The target is transcription and mRNA export factor ENY2, from Hymenolepididae.

Target sequence: MSTASQDCARVRKYLHEQLIATGERDRLKELLRTRLLECGWREDLKTHCNELITKRGLTYVTVNDLVTELTPIARKNIPDFVKKELVDAIRNFLPKDACGNGDDNN

Starting minibinder sequence: QKNMSEEEKLKEKKEKRRLIRRAVNRLEIFIFLDALRKYLKKAGMSPEDIEELAEELAEEMMKEFEEEEEEEEQ

Backbone model:
Amino acid sequence: MSTASQDCARVRKYLHEQLIATGERDRLKELLRTRLLECGWREDLKTHCNELITKRGLTYVTVNDLVTELTPIARKNIPDFVKKELVDAIRNFLPKDACGNGDDNN
Amino acid sequence: QKNMSEEEKLKEKKEKRRLIRRAVNRLEIFIFLDALRKYLKKAGMSPEDIEELAEELAEEMMKEFEEEEEEEEQ
Repeated sequence: MSTASQDCARVRKYLHEQLIATGERDRLKELLRTRLLECGWREDLKTHCNELITKRGLTYVTVNDLVTELTPIARKNIPDFVKKELVDAIRNFLPKDACGNGDDNN
Repeated sequence: QKNMSEEEKLKEKKEKRRLIRRAVNRLEIFIFLDALRKYLKKAGMSPEDIEELAEELAEEMMKEFEEEEEEEEQ
């Protein structure tokens, strides 16, 4: 059995490598895009963006302005089942040994 | 005199479309990162490691979206 504590000290790097090597980042991105299209999330946010730009003028609105103003709506418009599905998919790619035992109980 | 030339209207429409796309893509990344943070906290990863991973993933995902945007504009 290998020493898991060294690997746990570099869990971030391992996790990033696992996301890429297994194709999971791409799969999770696709999953989320598909669910957000199905529930109309992207179209709704595009409409909100267009309204803000029309009211303020294109030269006065930045990406950061749109993101800041729309973040609450973007988070609210996600159905809970999409969030749960995404979290479950993330959990499924994480090797249980990558971080050692989850001592964080509560 | 110029009637808001068709070229100017097209440029403005492309700029608006690009701006909206960048914003919506960044919001989608935030949704992804929210889920990732939630799970990694439960799995015991430190907040510092979570933030660094989230930042790396955000940068990579934004670059990929920018590449898609360039293709669409071409």

All structures and changes in binding described here come from computation, not from experiment.

We begin with L27F/I31E, made on the starting design, which is the template until a mutant betters it. Binder Leu27 sits among the target's Trp41, Leu45, Val67, Leu70, Thr71 and Ala74, while Ile31 touches target Leu32, Arg75 and Ile78. This variant is predicted to be a weaker binder than the template. Phe27 keeps the same neighbors, but Glu31 retains only Ile78. A bulky ring in the pocket or a charge on a greasy patch could each be responsible.

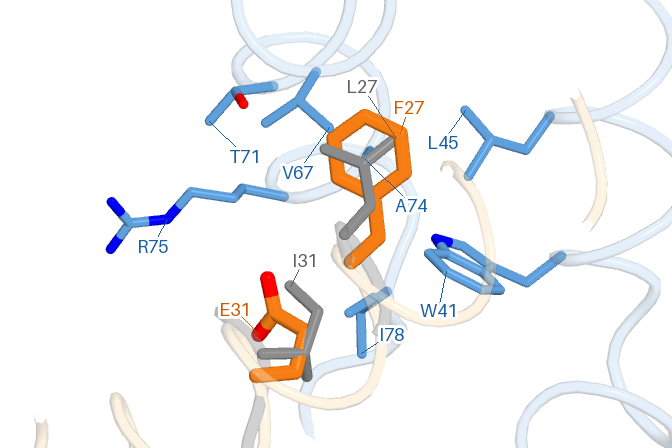
L27F/I31E near target Trp41, Val67 and Ile78, with old side chains in gray, new ones in orange and target residues in blue. The close-ups each come from a single predicted structure, whose polar contacts are dashed; some don't hold up in repeat predictions, and the text doesn't count them.

In R22K/E28Q/L53F, the outgoing Arg22 touches target Val63, Glu28 forms salt bridges with target Arg33 and Arg42, and Leu53 lies against target Arg12 and His16. In this binder, the substitutions do not appreciably alter predicted binding, so the template stays. Gln28 trades the salt bridges for a hydrogen bond to Arg42, and Phe53 adds target Leu15 and Leu19. A loss and a gain may cancel.

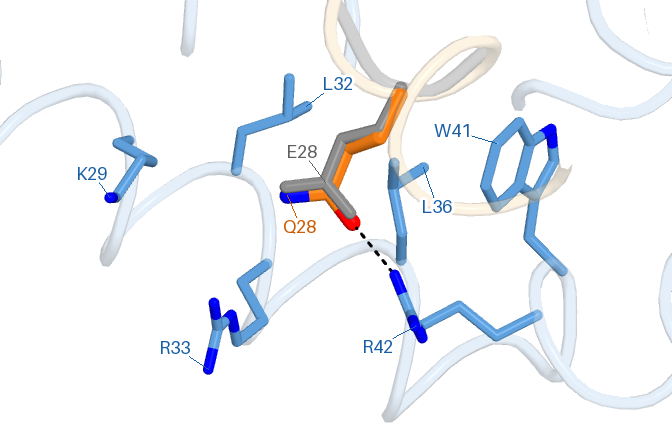
E28Q beside target Arg33, Trp41 and Arg42.

Y39L/L53Y changes Leu53 along with Tyr39, which rests on target Ile90, Arg91 and Leu94. Swapping in this pair is expected to leave an about equally good binder, and it is not kept. Leu39 holds those neighbors and adds target Val87, while Tyr53 touches what leucine did. Preserved packing may explain the tie.

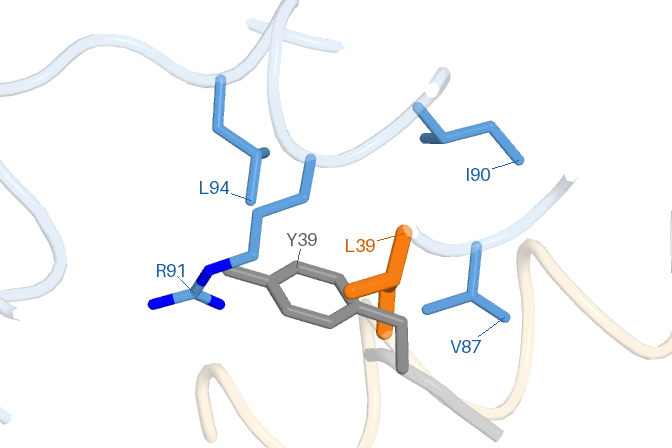
Y39L against target Val87, Ile90, Arg91 and Leu94.

Y39F/E60W/E64A alters the same tyrosine and two glutamates on the binder's second helix. Glu60 hydrogen-bonds to target His16 and pairs with target Arg25; Glu64 pairs with target Arg25 and Lys29 but lies near the target's like-charged Asp26. In the complex with the target, this mutant is predicted to bind more favorably than the template, and so replaces it. Phe39 keeps its neighbors, Trp60 lies across Arg25, Asp26 and Lys29, and Ala64 touches Lys29. Binder Glu68 also gains a salt bridge to target Arg33. Broader packing and less repulsion plausibly outweigh the lost charge pairs, though no single substitution can be credited.

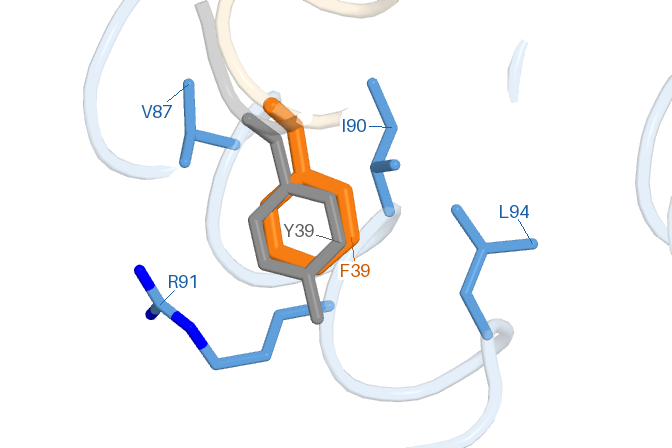
Y39F against target Val87, Ile90, Arg91 and Leu94.

Now consider E28D/I31E/E56R. Binder Glu28 bridges target Arg33 and Arg42, Ile31 sits against target Leu32, Trp41, Arg75 and Ile78, and Glu56 hydrogen-bonds to target His16. When introduced together, these substitutions greatly impair predicted binding. The binder cannot be placed reliably, so there are no new contacts to read. On chemical grounds, a shorter acid may miss the arginines, and a partly buried Glu31 would be costly.

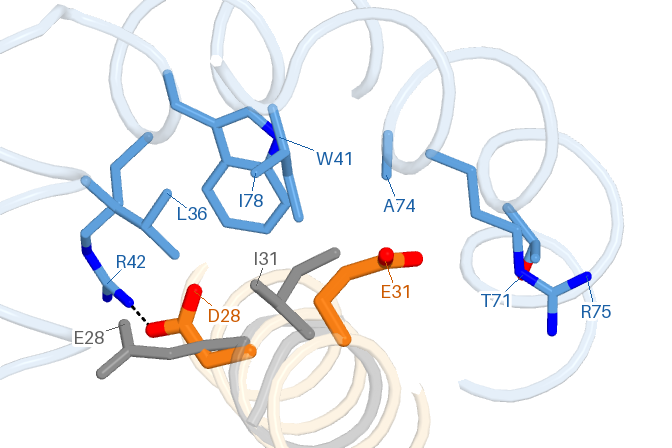
E28D/I31E with target Trp41, Arg42, Arg75 and Ile78.

E56D/L57F shortens the binder's partner for target His16 and replaces Leu57, which touches target Arg25. The variant is predicted to be little different from the template, which stands. Asp56 only grazes His16, while Phe57 meets target Leu19, perhaps offsetting the lost hydrogen bond.

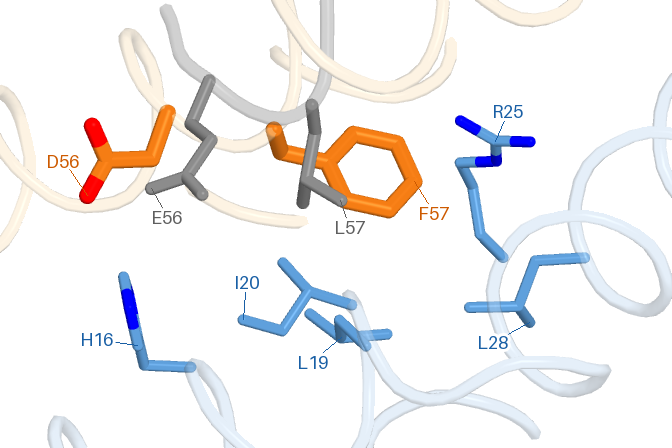
E56D/L57F near target His16, Leu19 and Arg25.

In E12Y/W60Y, the old Glu12 touches target Leu58, and Trp60 covers target Arg25, Asp26 and Lys29. The pair leaves computed binding essentially unaltered and is set aside. Tyr12 still touches Leu58, and Tyr60 shifts to target Ile20, suggesting that an aromatic ring here has more than one place to rest.

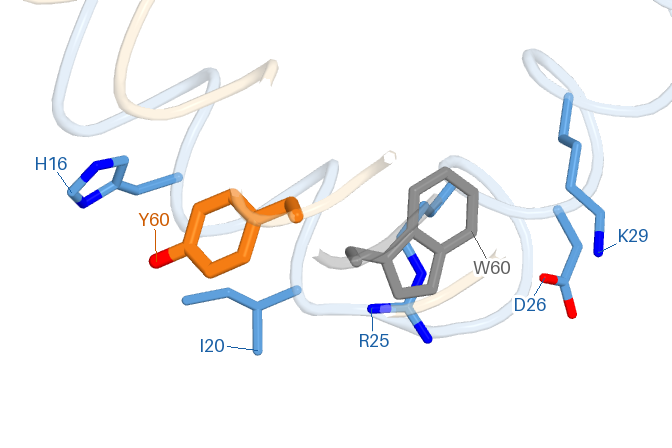
W60Y among target Ile20, Arg25, Asp26 and Lys29.

Take A23V/G44L/L57Y. Binder Ala23 touches target Leu66, the loop residue Gly44 brushes target Cys8, and Leu57 meets target Arg25. Swapping these in should, by prediction, give an about equally good binder, so the template remains. Val23 adds target Cys49, Val63 and Val67, Tyr57 moves to target Leu19, and Leu44 finds no lasting partner. Binder Leu27 loses target Leu45, so packing may be redistributed more than increased.

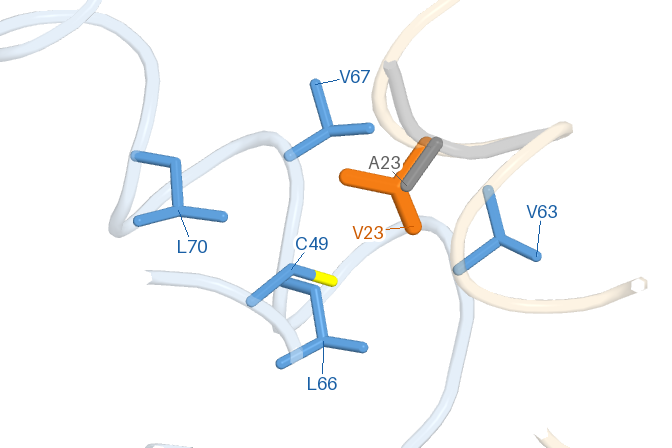
A23V among target Cys49, Val63, Leu66 and Val67.

R22W/L27W/M45I replaces Arg22 on target Val63, Leu27 in its pocket beside target Trp41, and Met45 on target Arg12. The mutant is computed to bind far less favorably than the template. Trp27 adds target Cys49 and a hydrogen bond to target Thr71, Trp22 keeps Val63, and Ile45 touches target Cys8. However, binder Leu19 loses target Ile53, Thr62 and Val63. The large rings may wedge the first helix out of its seat: a residue can gain contacts at its neighbors' expense.

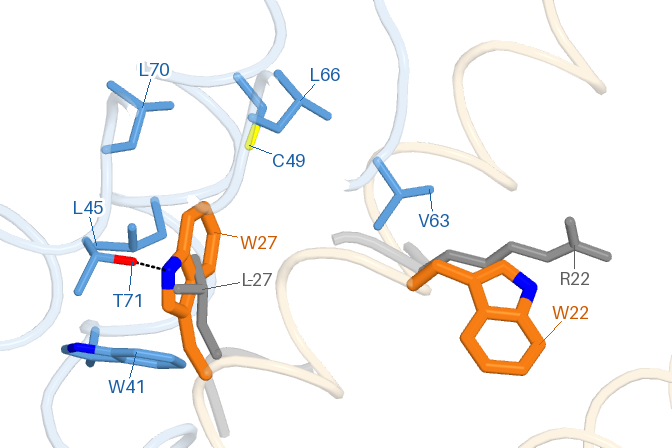
R22W/L27W near target Trp41, Cys49, Val63 and Thr71.

In N25A/F65Y, the original Asn25 hydrogen-bonds to target Arg33 and Arg42, and Phe65 leans on target Lys29. Introducing the pair impairs modelled binding. Ala25 makes no consistent contact, and Tyr65 only skims Lys29 and Arg33. Both sites loosen, so either could account for the decline.

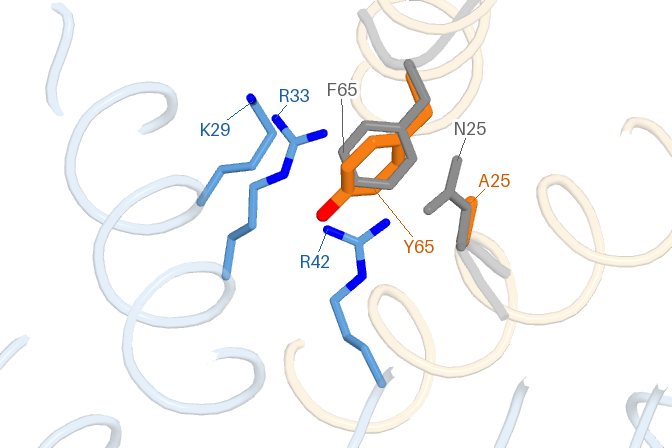
N25A/F65Y with target Lys29, Arg33 and Arg42.

L27F/F65N revisits the binder's pocket leucine and its ring on target Lys29. This variant is computed to be a weaker binder than the template. Phe27 adds target Leu66 and Asn65 hydrogen-bonds to Lys29, but binder Leu19 loses target Ile53 and Leu66. Crowding would fit all three mutants with a ring at position 27, although each carries other substitutions.

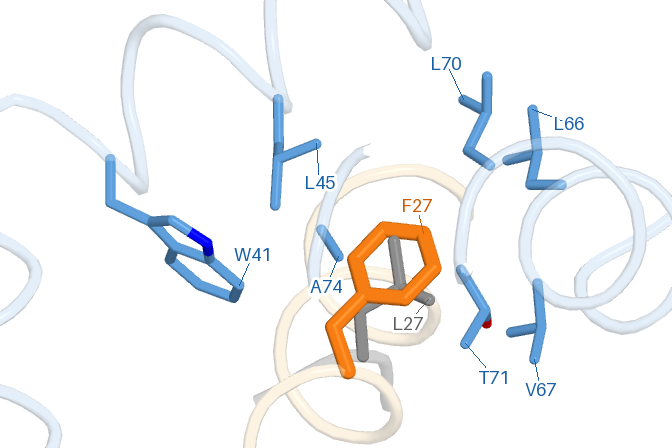
L27F among target Trp41, Leu45, Leu66 and Leu70.

With V24Y/M45Q/E52W, we change Val24, which touches target Arg42, Leu45 and Lys46, and two neighbors of target Arg12, Met45 and the salt-bridged Glu52. In this binder, the set makes little difference to predicted binding and is dropped. Tyr24 loses Leu45, Gln45 brushes target Val11, and Trp52 lies on target Arg12 and His16. Its broad face may compensate for the losses.

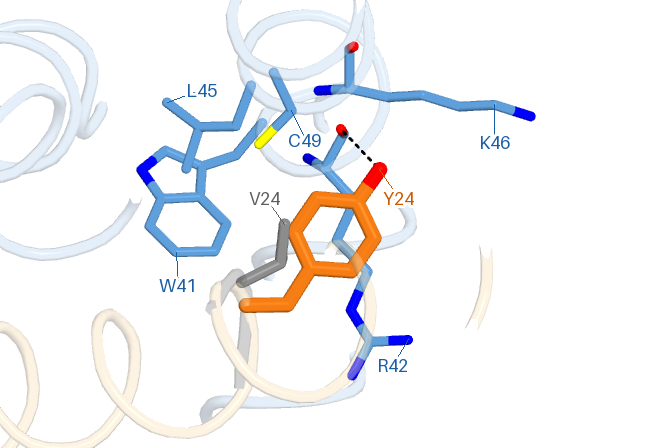
V24Y beside target Arg42, Leu45 and Lys46.

F39Y/M45W replaces Phe39, on target Ile90, Arg91 and Leu94, and Met45, on target Arg12. Swapping in this pair is predicted to give a stronger binder, which becomes the template. Tyr39 adds target Val87 and hydrogen-bonds to the backbone of target Leu94 and Lys96, while Trp45 only grazes target Ala98 and Cys99. The hydroxyl is a tempting explanation, but Tyr39 lacks those bonds in the starting design. Trp45 may help position it; the two effects are not separated.

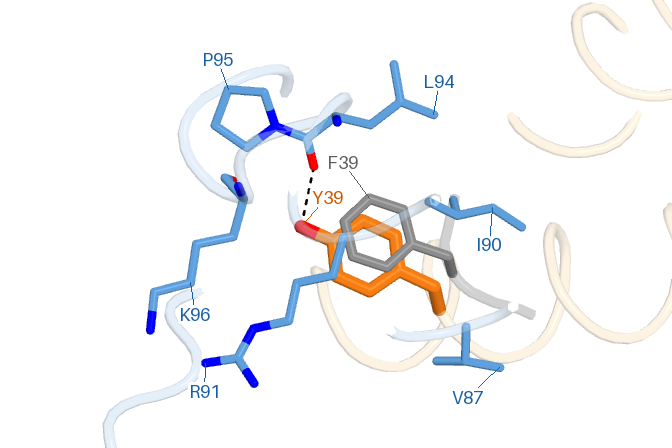
F39Y with target Val87, Ile90, Leu94 and Lys96.

E28Q/F30M neutralizes the glutamate between target Arg33 and Arg42 and replaces Phe30, which touches target Val67. In the complex with the target, this mutant is predicted to bind less favorably than the template. Gln28 hydrogen-bonds to Arg42, Met30 moves to target Thr71 and Arg75, and binder Asn25 loses its bond to Arg33. A weakened polar network is a likely cost, though removing the ring may matter too.

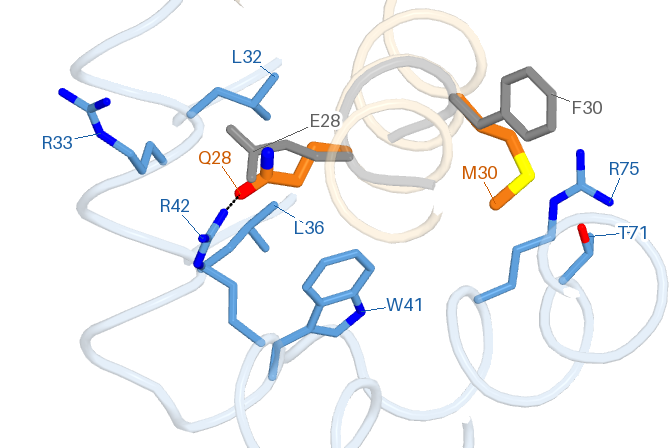
E28Q/F30M near target Arg33, Arg42, Thr71 and Arg75.

In E28Q/L53F/A64E, the same salt-bridged Glu28 changes alongside Leu53, now without a regular target partner, and Ala64, which touches target Lys29. When introduced, these substitutions impair predicted binding. Gln28 again gives up its salt bridges, Phe53 reaches target Arg12, His16 and Leu19, and Glu64 pairs with Lys29 but approaches target Asp26. Since E28Q/L53F is tolerated with R22K on the starting design, renewed repulsion may tip the balance, although the templates differ.

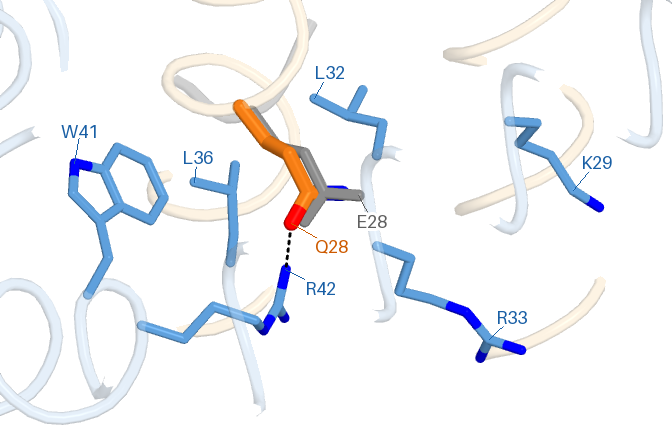
E28Q among target Leu32, Arg33, Trp41 and Arg42.

K16L/E56K replaces Lys16, which hydrogen-bonds to target Asn50 and touches target Ile53 and Leu58, and Glu56, which hydrogen-bonds to target His16. The variant is predicted to be a weaker binder than the template. Leu16 retains only Ile53, and Lys56 has no stable contact. Losing polar links on both helices probably contributes.

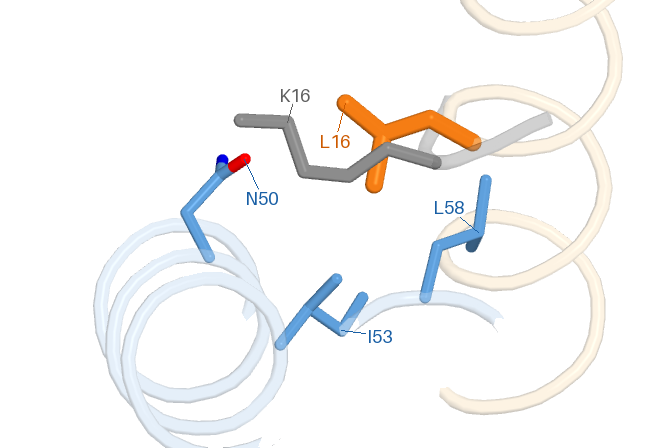
K16L beside target Asn50, Ile53 and Leu58.

The best design overall is therefore the template produced by F39Y/M45W. With position 39 back to tyrosine, it differs from the start by M45W/E60W/E64A. It is predicted to bind better than the starting design, and its interface is modelled with confidence.

Final sequence: QKNMSEEEKLKEKKEKRRLIRRAVNRLEIFIFLDALRKYLKKAGWSPEDIEELAEELAEWMMKAFEEEEEEEEQ

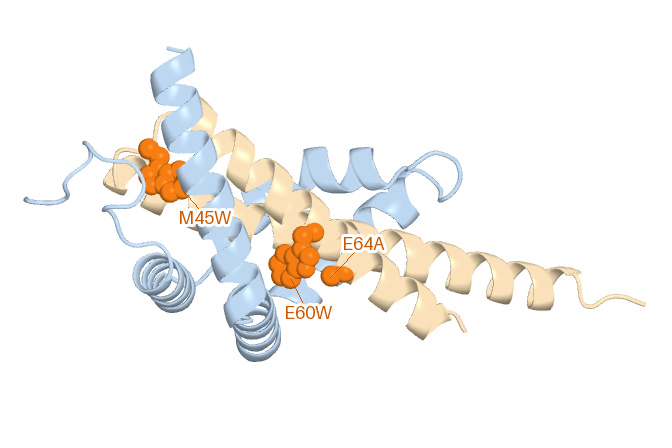
The whole final complex, with the target in pale blue, the binder in pale orange and the M45W/E60W/E64A side chains as orange spheres.

What does ENY2 want from a binder? Every mutant combines substitutions, so preferences at single positions are inferences. The predictions favor a first helix seated by aliphatic side chains, notably binder Leu19, Leu27 and Ile31. Around these they favor matched polar groups: Lys16 for target Asn50, and Asn25 and Glu28 for target Arg33 and Arg42. Binder position 39 suits a sizable hydrophobic side chain, with tyrosine also reaching the target backbone in the design carrying Trp45. On the second helix, they favor an aromatic residue at 60, a small neutral one at 64 and phenylalanine at 65, near target Arg25 and Lys29.

Binder positions 12, 23, 24, 52 and 57 tolerate the replacements tried, without predicted gain. The predictions argue against a ring at 27, an acid at 31, shortening or neutralizing Glu28, removing the hydrogen-bonding groups at 16 and 25, a positive charge at 56, and an acid at 64 beside target Asp26.